# Mutations in a nanobody designed against general stress protein CsbD

Target, general stress protein CsbD from Betaproteobacteria (possibly a single domain): MTWDTIQGNWPHLTGQAKFRWDMLSGADLRSVAGDRGELSARIQERYGVSPEEAHAQVQNWEDSAHSSWLY

Starting nanobody, numbered sequentially along the chain: QVQLVESGGGLVQAGGSLRLSCAVSGRTSSVSAYGWFRQAPGKEREFVAGILVSNDFTYVADSAKGRFTISRDNAKNSVYLQMDSLKPEDTALYYCAARRPGALGDGDYASLFAYWGQGTQVTVSS

This is the structural model for those sequences.
């Protein structure tokens, strides 16, 4: 999936995001609202990691995201 | 510390069903998710299914979607994998795994999991 597709389907993907990053609360995931930059910022904040590590996390998740997650 | 012991593996014909069980003991309050993984000879270990403790969200890998169901019984401290419509390519050693809160992986779902059982063999004949 592309990030445009992830953002457009964000309410259906928060479970997958929570499965990857269990320190993100439901409120964190709602505030992200499918914004790639906000997701990276929340990961940095909750996990105490560098921007580079958070970006790698988000990129890997995007590369793993599949349309089957929506069904 | 968390200990995991799998059971329920065996030999089954294609199209058949098995239910794997994972008995969980130790500091189970420190577990945020459970997962099932499998490894066939000569292949890398692969994620099969996972369940979040906080809300029972389940995720099943594409190769098993529609055929396998992960569940848990908190009262029995057990995690289950119901496997239906089994195929010869499902033949593998199946591992139960548990994740601590705050685990940060490296892109492989296995890297999120700190505790592992020794596995139970599932063999599906054609």
């Amino acid at each position: 999936m592309t990030w445009d597709t992830i953002q457009g389907n964000w309410p259906h993907l928060t479970g997958q995001a929570k499965f990857r990053w269990d320190m993100l609360s439901g409120a964190d995931l709602r505030s992200v609202a499918g914004d790639r930059g906000e997701l990276s910022a929340r990961i940095q904040e909750r996990y105490g990691v560098s921007p580079e590590e958070a970006h790698a996390q988000v990129q890997n998740w995007e590369d793993s995201a599949h349309s089957s997650w929506l069904y | 510390q968390v200990q995991l012991v799998e059971s329920g593996g065996g030999l089954v014909q294609a199209g058949g069903s098995l239910r794997l069980s994972c008995a969980v003991s130790g500091r189970t309050s420190s577990v945020s998710a459970y997962g099932w993984f499998r490894q066939a000879p000569g292949k890398e270990r692969e994620f099969v299914a996972g369940i979040l403790v906080s809300n029972d969200f389940t995720y099943v890998a594409d190769s098993a979607k529609g055929r396998f169901t992960i569940s848990r019984d908190n009262a029995k401290n057990s995690v289950y994998l119901q496997m239906d419509s089994l195929k010869p390519e499902d033949t593998a050693l199946y591992y139960c795994a548990a994740r601590r809160p705050g685990a940060l992986g490296d892109g492989d779902y296995a890297s999120l999991f700190a505790y592992w059982g020794q596995g139970t063999q599932v063999t599906v004949s054609s």

All structures, and all gains, losses and unchanged outcomes described here, were computed rather than measured.

## CDR2 and CDR3 around the target's Phe19 and Arg20

In round 1, Leu52→Phe gave a predicted interface far worse than that of the parent sequence, here the starting nanobody. Leu52, in CDR2, had packed against the target's Lys18 and Phe19. The mutant could not be placed reliably on the target, possibly because the larger, rigid ring did not fit the space leucine had occupied.

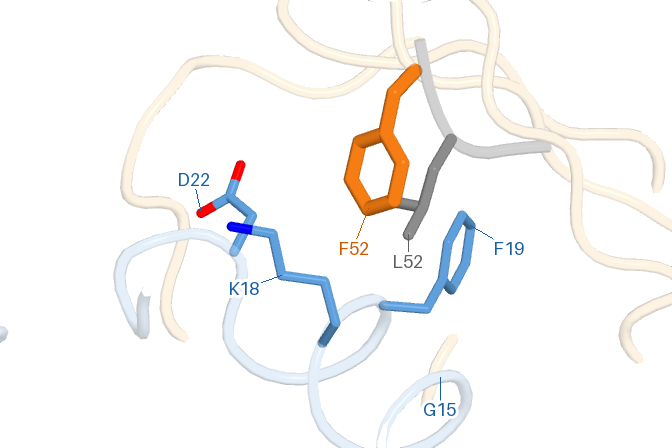
Leu52→Phe beside the target's Lys18 and Phe19, with the old side chain in gray, the new one in orange and target residues in blue. Dashes in these pictures mark polar contacts in a single prediction; the text counts only contacts that most of the models share.

In round 2, the binder bearing Tyr109→Phe was predicted to engage the target less tightly than the parent sequence. Both rings packed against the target's Phe19 and Arg20 from this CDR3 position, although the binder's Phe57 lost contact with the target's Gln16. The tyrosine hydroxyl may have suited the polar surroundings of the arginine, even without a steady hydrogen bond.

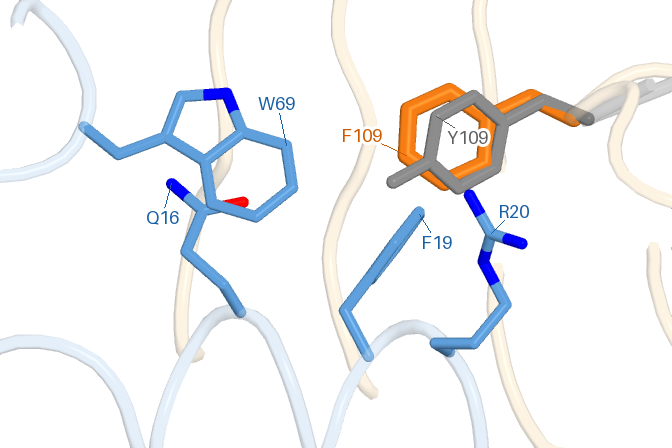
Tyr109→Phe with the target's Gln16, Phe19, Arg20 and Trp69.

Modelling in round 3 suggested that Gly105→Asp severely hindered recognition. The backbone of Gly105, in CDR3, had formed a hydrogen bond with the target's Gln57, whereas the mutant had no dependable bound structure. A carboxylate is costly to strip of water and may have been poorly accommodated despite the nearby target Arg20, but the contacts did not establish a cause.

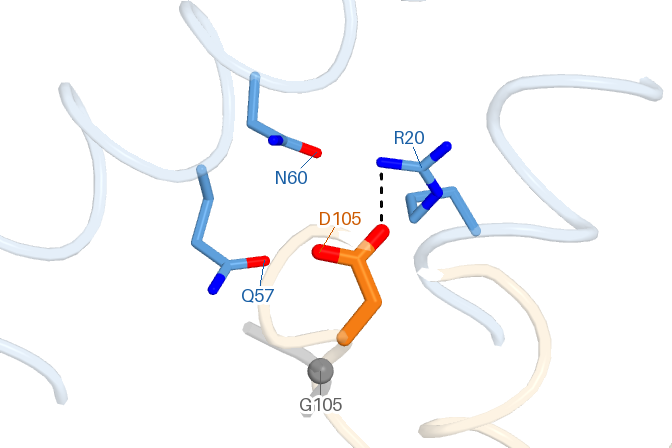
Gly105→Asp with the target's Arg20, Gln57 and Asn60.

## CDR2 beside the target's Gln16 and Trp69

Round 4 tested Tyr59→Phe, and the prediction was essentially no change in binding. Tyr59 had packed against the target's Gln16, Phe19 and Trp69 and formed a hydrogen bond with Trp69. Phenylalanine kept only the first two contacts. Elsewhere, the binder's Ala33 and Phe113 met the target's Phe19 as Phe57 lost it, and the binder's Arg99 gained a hydrogen bond to the target's Arg20 backbone. These shifts may have offset the loss of Trp69.

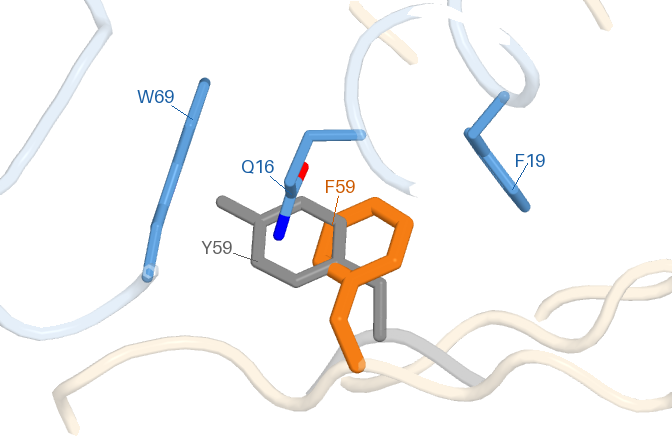
Tyr59→Phe with the target's Gln16, Phe19 and Trp69.

Carrying Tyr59→Val in round 5, the nanobody was expected to bind about as well as the parent sequence. Valine also retained the target's Gln16 and Phe19 without reaching Trp69. The binder's Phe57 again lost Phe19, while its Asp62 picked up the target's His66. Together, the two substitutions implied that a modest nonpolar side chain sufficed here. Neither was carried forward.

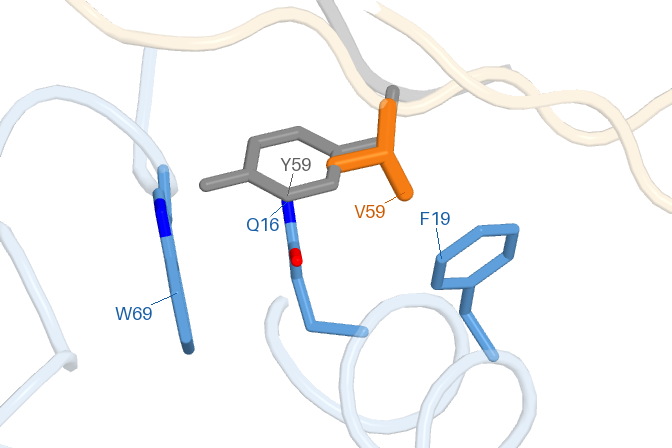
Tyr59→Val with the target's Gln16, Phe19 and Trp69.

## CDR2 position 57 and the CDR3 segment facing the target's Gln57

With Phe57→Tyr/Leu104→Ile in round 6, the modelled hold on the target loosened greatly. Tyr57 preserved the packing against the target's Gly15, Gln16 and Phe19 and added a hydrogen bond to Gln16. Leu104 had rested on the target's Tyr47 and Gln57; isoleucine kept Tyr47, lost Gln57 and formed a backbone hydrogen bond with the target's Arg20. Branching closer to the backbone may have shifted the loop, although neither mutation was tested alone. The added hydrogen bonds did not translate into a better prediction.

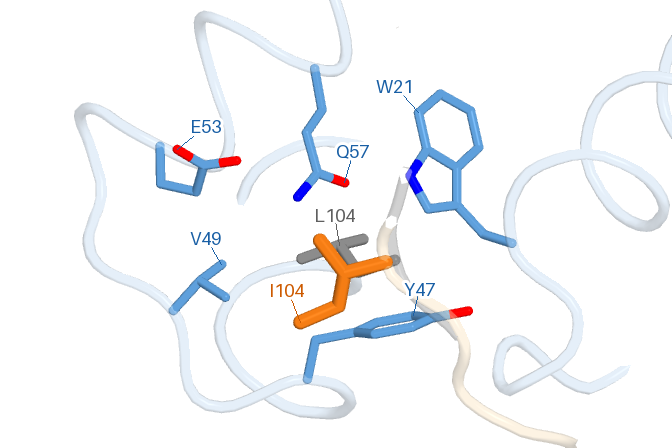
Leu104→Ile with the target's Trp21, Tyr47, Val49 and Gln57.

In round 7, Phe57→Leu/Gly105→Pro produced a much poorer predicted interface than the parent sequence, with no trustworthy placement on the target. Leucine removed the ring that had lain against the target's Gly15, Gln16 and Phe19. Proline, which restricts the backbone and lacks an amide hydrogen, may have disturbed the hydrogen bond from position 105 to the target's Gln57. Either mutation could have been responsible.

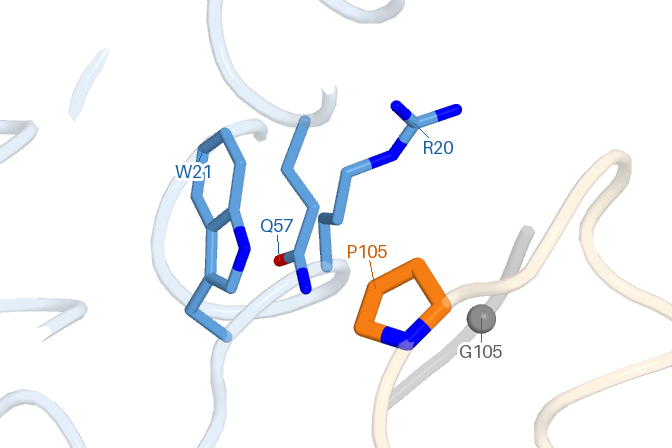
Gly105→Pro with the target's Arg20, Trp21 and Gln57.

In round 8, the binder bearing Gly105→Tyr was predicted to engage the target more tightly, and it became the parent sequence. Tyrosine kept the backbone hydrogen bond to the target's Gln57 and added packing against its Arg20 and Asn60. The binder's Tyr109 also gained a hydrogen bond to Arg20. Aromatic rings pack well against flat guanidinium and amide groups, which may explain why tyrosine suited a position where aspartate had not.

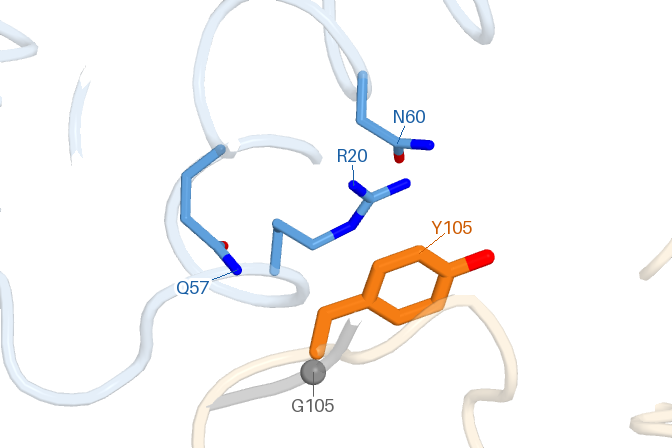
Gly105→Tyr with the target's Arg20, Gln57 and Asn60.

## Loop positions around the target's Phe19 and Asp22

The round 9 model suggested that Ile51→Gln had little effect on recognition. Both side chains at this CDR2 position only grazed the target's Phe19, so the change in polarity probably had little interface to act on. Isoleucine was retained.

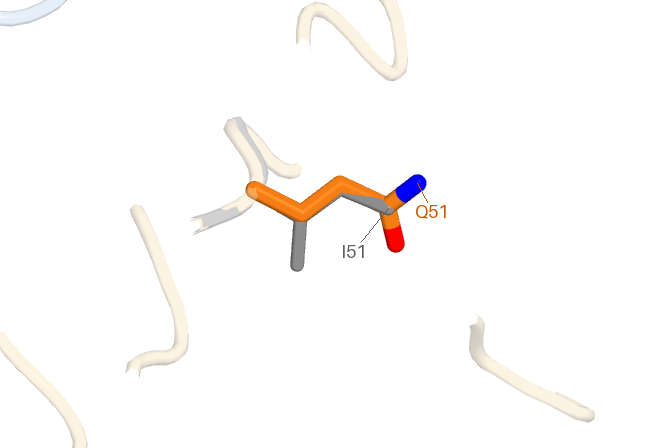
Ile51→Gln, with no target residue near enough to be drawn.

For Gly102→Thr in round 10, the prediction was much weaker binding. Gly102, in CDR3, had made a backbone hydrogen bond with the target's Asp22, and the mutant gave no reliable complex. Glycine permits close approaches and backbone angles that branched threonine disfavors, so the substitution may have distorted this part of the loop.

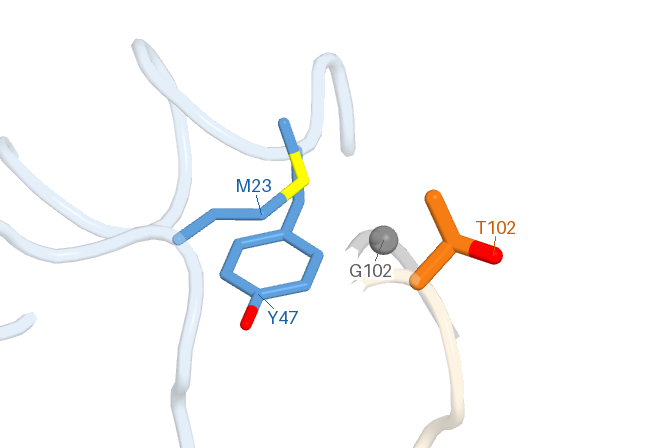
Gly102→Thr with the target's Met23 and Tyr47.

Carrying Leu52→Ser in round 11, the nanobody was probably a weaker binder than the parent sequence, according to the model. Serine gave up leucine's packing against the target's Lys18 and only brushed Phe19. The binder's Ser32 gained packing on the target's Asp22, while its Tyr109 lost packing on the target's Arg20. Together with the phenylalanine result, this suggested that position 52 needed a medium-sized hydrophobic side chain.

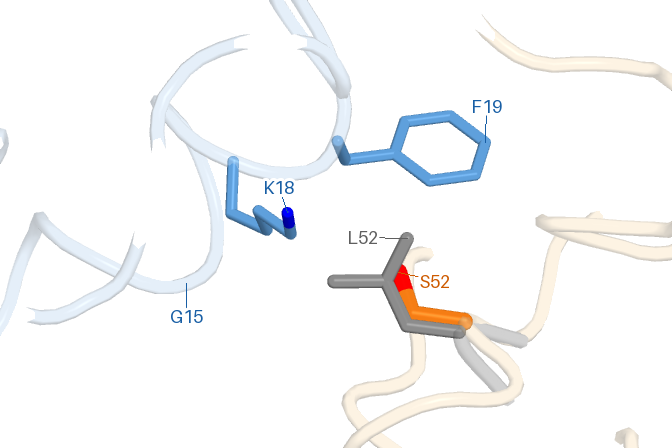
Leu52→Ser with the target's Gly15, Lys18 and Phe19.

With Tyr105→Leu/Leu112→Val in round 12, the predicted hold on the target slackened sharply, and the binding mode became uncertain. Leucine removed the ring that had packed against the target's Arg20 and Asn60, while valine shortened a CDR3 residue that had only skimmed the target's Phe19 and Arg20. The result was consistent with an aromatic preference at position 105, but the two effects could not be separated.

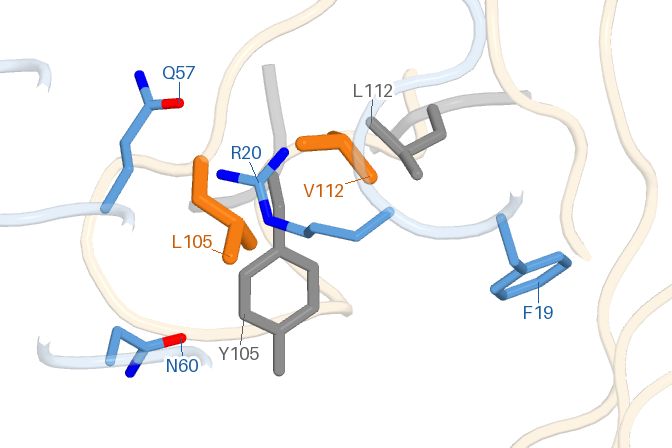
Tyr105→Leu/Leu112→Val with the target's Phe19, Arg20, Gln57 and Asn60.

## CDR3 near the target's Asp22 and Met23, and adjoining positions

In round 13, the computed interface for Arg99→Val was far worse than that of the parent sequence. Arg99 had packed against the target's Asp22, formed a salt bridge with it and donated a hydrogen bond to the target's Phe19 backbone. Short, uncharged valine could supply neither polar interaction, which plausibly explained why no convincing complex emerged.

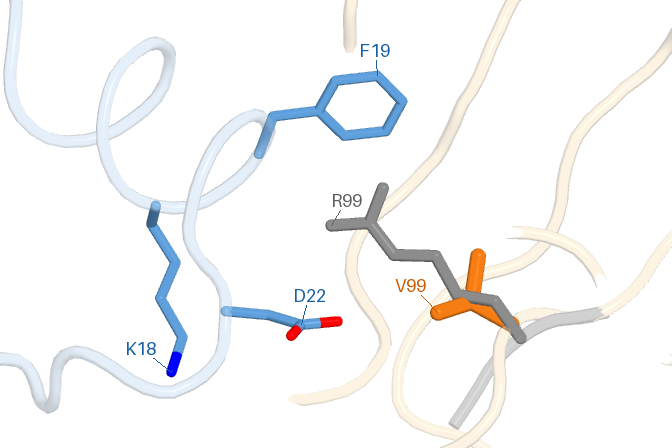
Arg99→Val, with the variant laid onto the earlier design's pose, beside the target's Lys18, Phe19 and Asp22.

In round 14, the binder bearing Arg99→Pro/Pro101→Tyr was predicted to engage the target far less tightly, again without a reliable bound structure. Pro101 had made only marginal contact with the target's Asp22 and Met23. Losing the arginine could have accounted for the result, as in the previous round, so the effect of Tyr101 remained unknown.

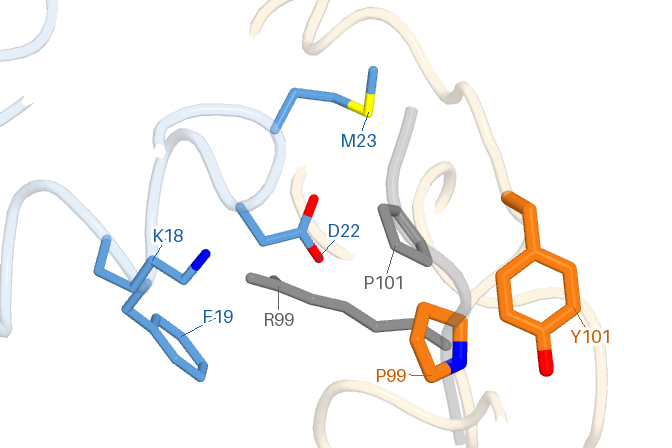
Arg99→Pro/Pro101→Tyr, with the variant laid onto the earlier design's pose, beside the target's Lys18, Phe19, Asp22 and Met23.

Modelling in round 15 suggested that Gly50→Val/Pro101→Arg enhanced recognition, and both mutations entered the parent sequence. In CDR2, valine packed against the target's Phe19, which glycine had scarcely reached. Arg101 packed against the target's Met23, although it also brought a like charge near the target's Lys18.

Elsewhere, the binder's Ser32 and Leu112 gained packing on the target's Asp22 and Phe19, respectively, and its Arg99 gained a hydrogen bond to the target's Arg20 backbone. The binder's Tyr109 lost both its packing and its hydrogen bond with Arg20. Fuller burial of Phe19 and the new Met23 contact may have outweighed these costs, but neither mutation could be credited alone.

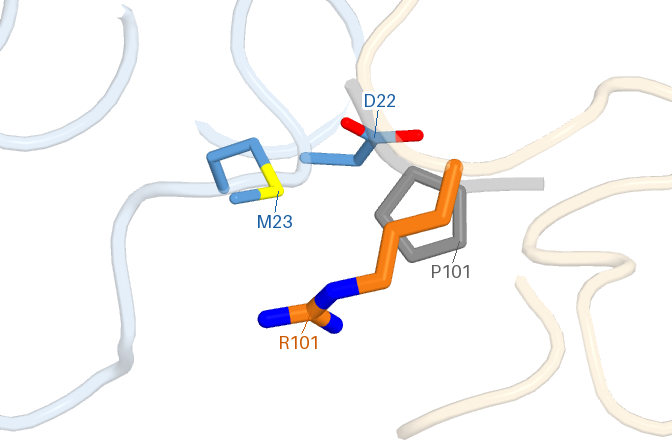
Pro101→Arg with the target's Asp22 and Met23.

Round 16 tested Gly107→Lys, for which the prediction was better binding, and the mutation was kept. Neither residue at this CDR3 position made a steady contact with the target, so the contacts did not explain the gain. An effect on loop conformation or long-range electrostatics was possible.

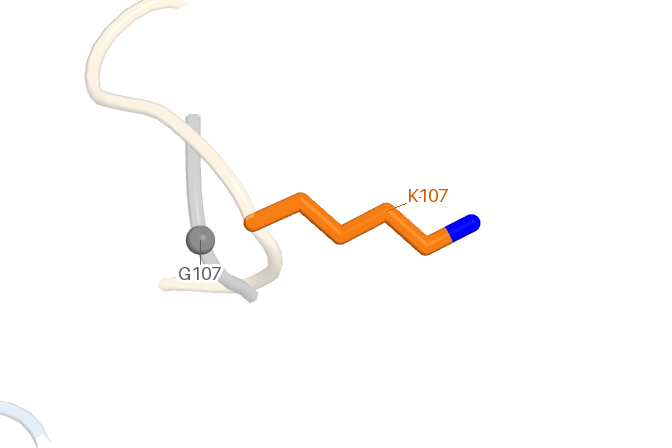
Gly107→Lys, with no target residue near enough to be drawn.

## The resulting complex

The best design carried Gly50→Val/Pro101→Arg/Gly105→Tyr/Gly107→Lys. It was predicted to bind far better than the starting nanobody, and its interface was modelled with confidence.

Final sequence: QVQLVESGGGLVQAGGSLRLSCAVSGRTSSVSAYGWFRQAPGKEREFVAVILVSNDFTYVADSAKGRFTISRDNAKNSVYLQMDSLKPEDTALYYCAARRRGALYDKDYASLFAYWGQGTQVTVSS

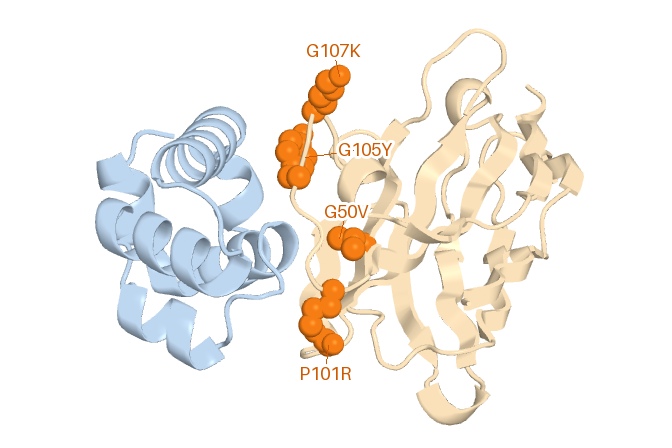
The whole final complex, with the target in pale blue, the binder in pale orange and the side chains that differ from the start as orange spheres.

## What the predictions favored

The predictions favored a hydrophobic and aromatic enclosure around the target's Phe19, supplied by the binder's Phe47, Val50, Leu52, Tyr59, Tyr109, Leu112 and Phe113, with Phe57 alongside on the target's Gly15 and Gln16. Position 52 preferred leucine to a larger or smaller residue, and position 109 preferred tyrosine to phenylalanine. Position 59 accepted phenylalanine or valine, and position 51 tolerated glutamine.

At the target's Asp22, the models favored the binder's Arg99 for its salt bridge and nearby backbone hydrogen bonds, together with glycine at position 102. Ser32 and Arg101 also contacted that aspartate in the final complex. Further along CDR3, Leu104 covered the target's Tyr47 and Gln57, and tyrosine was the preferred residue at position 105, against the target's Arg20 and Asn60. Lysine was favored at position 107 without a steady contact.

The clearest changes to avoid, on these predictions, were replacing the binder's Arg99, resizing Leu52, and introducing threonine at position 102 or aspartate at position 105. Substitutions at positions 57, 104 and 112, and proline or leucine at 105, fared poorly only in pairs, so their individual costs remained unresolved.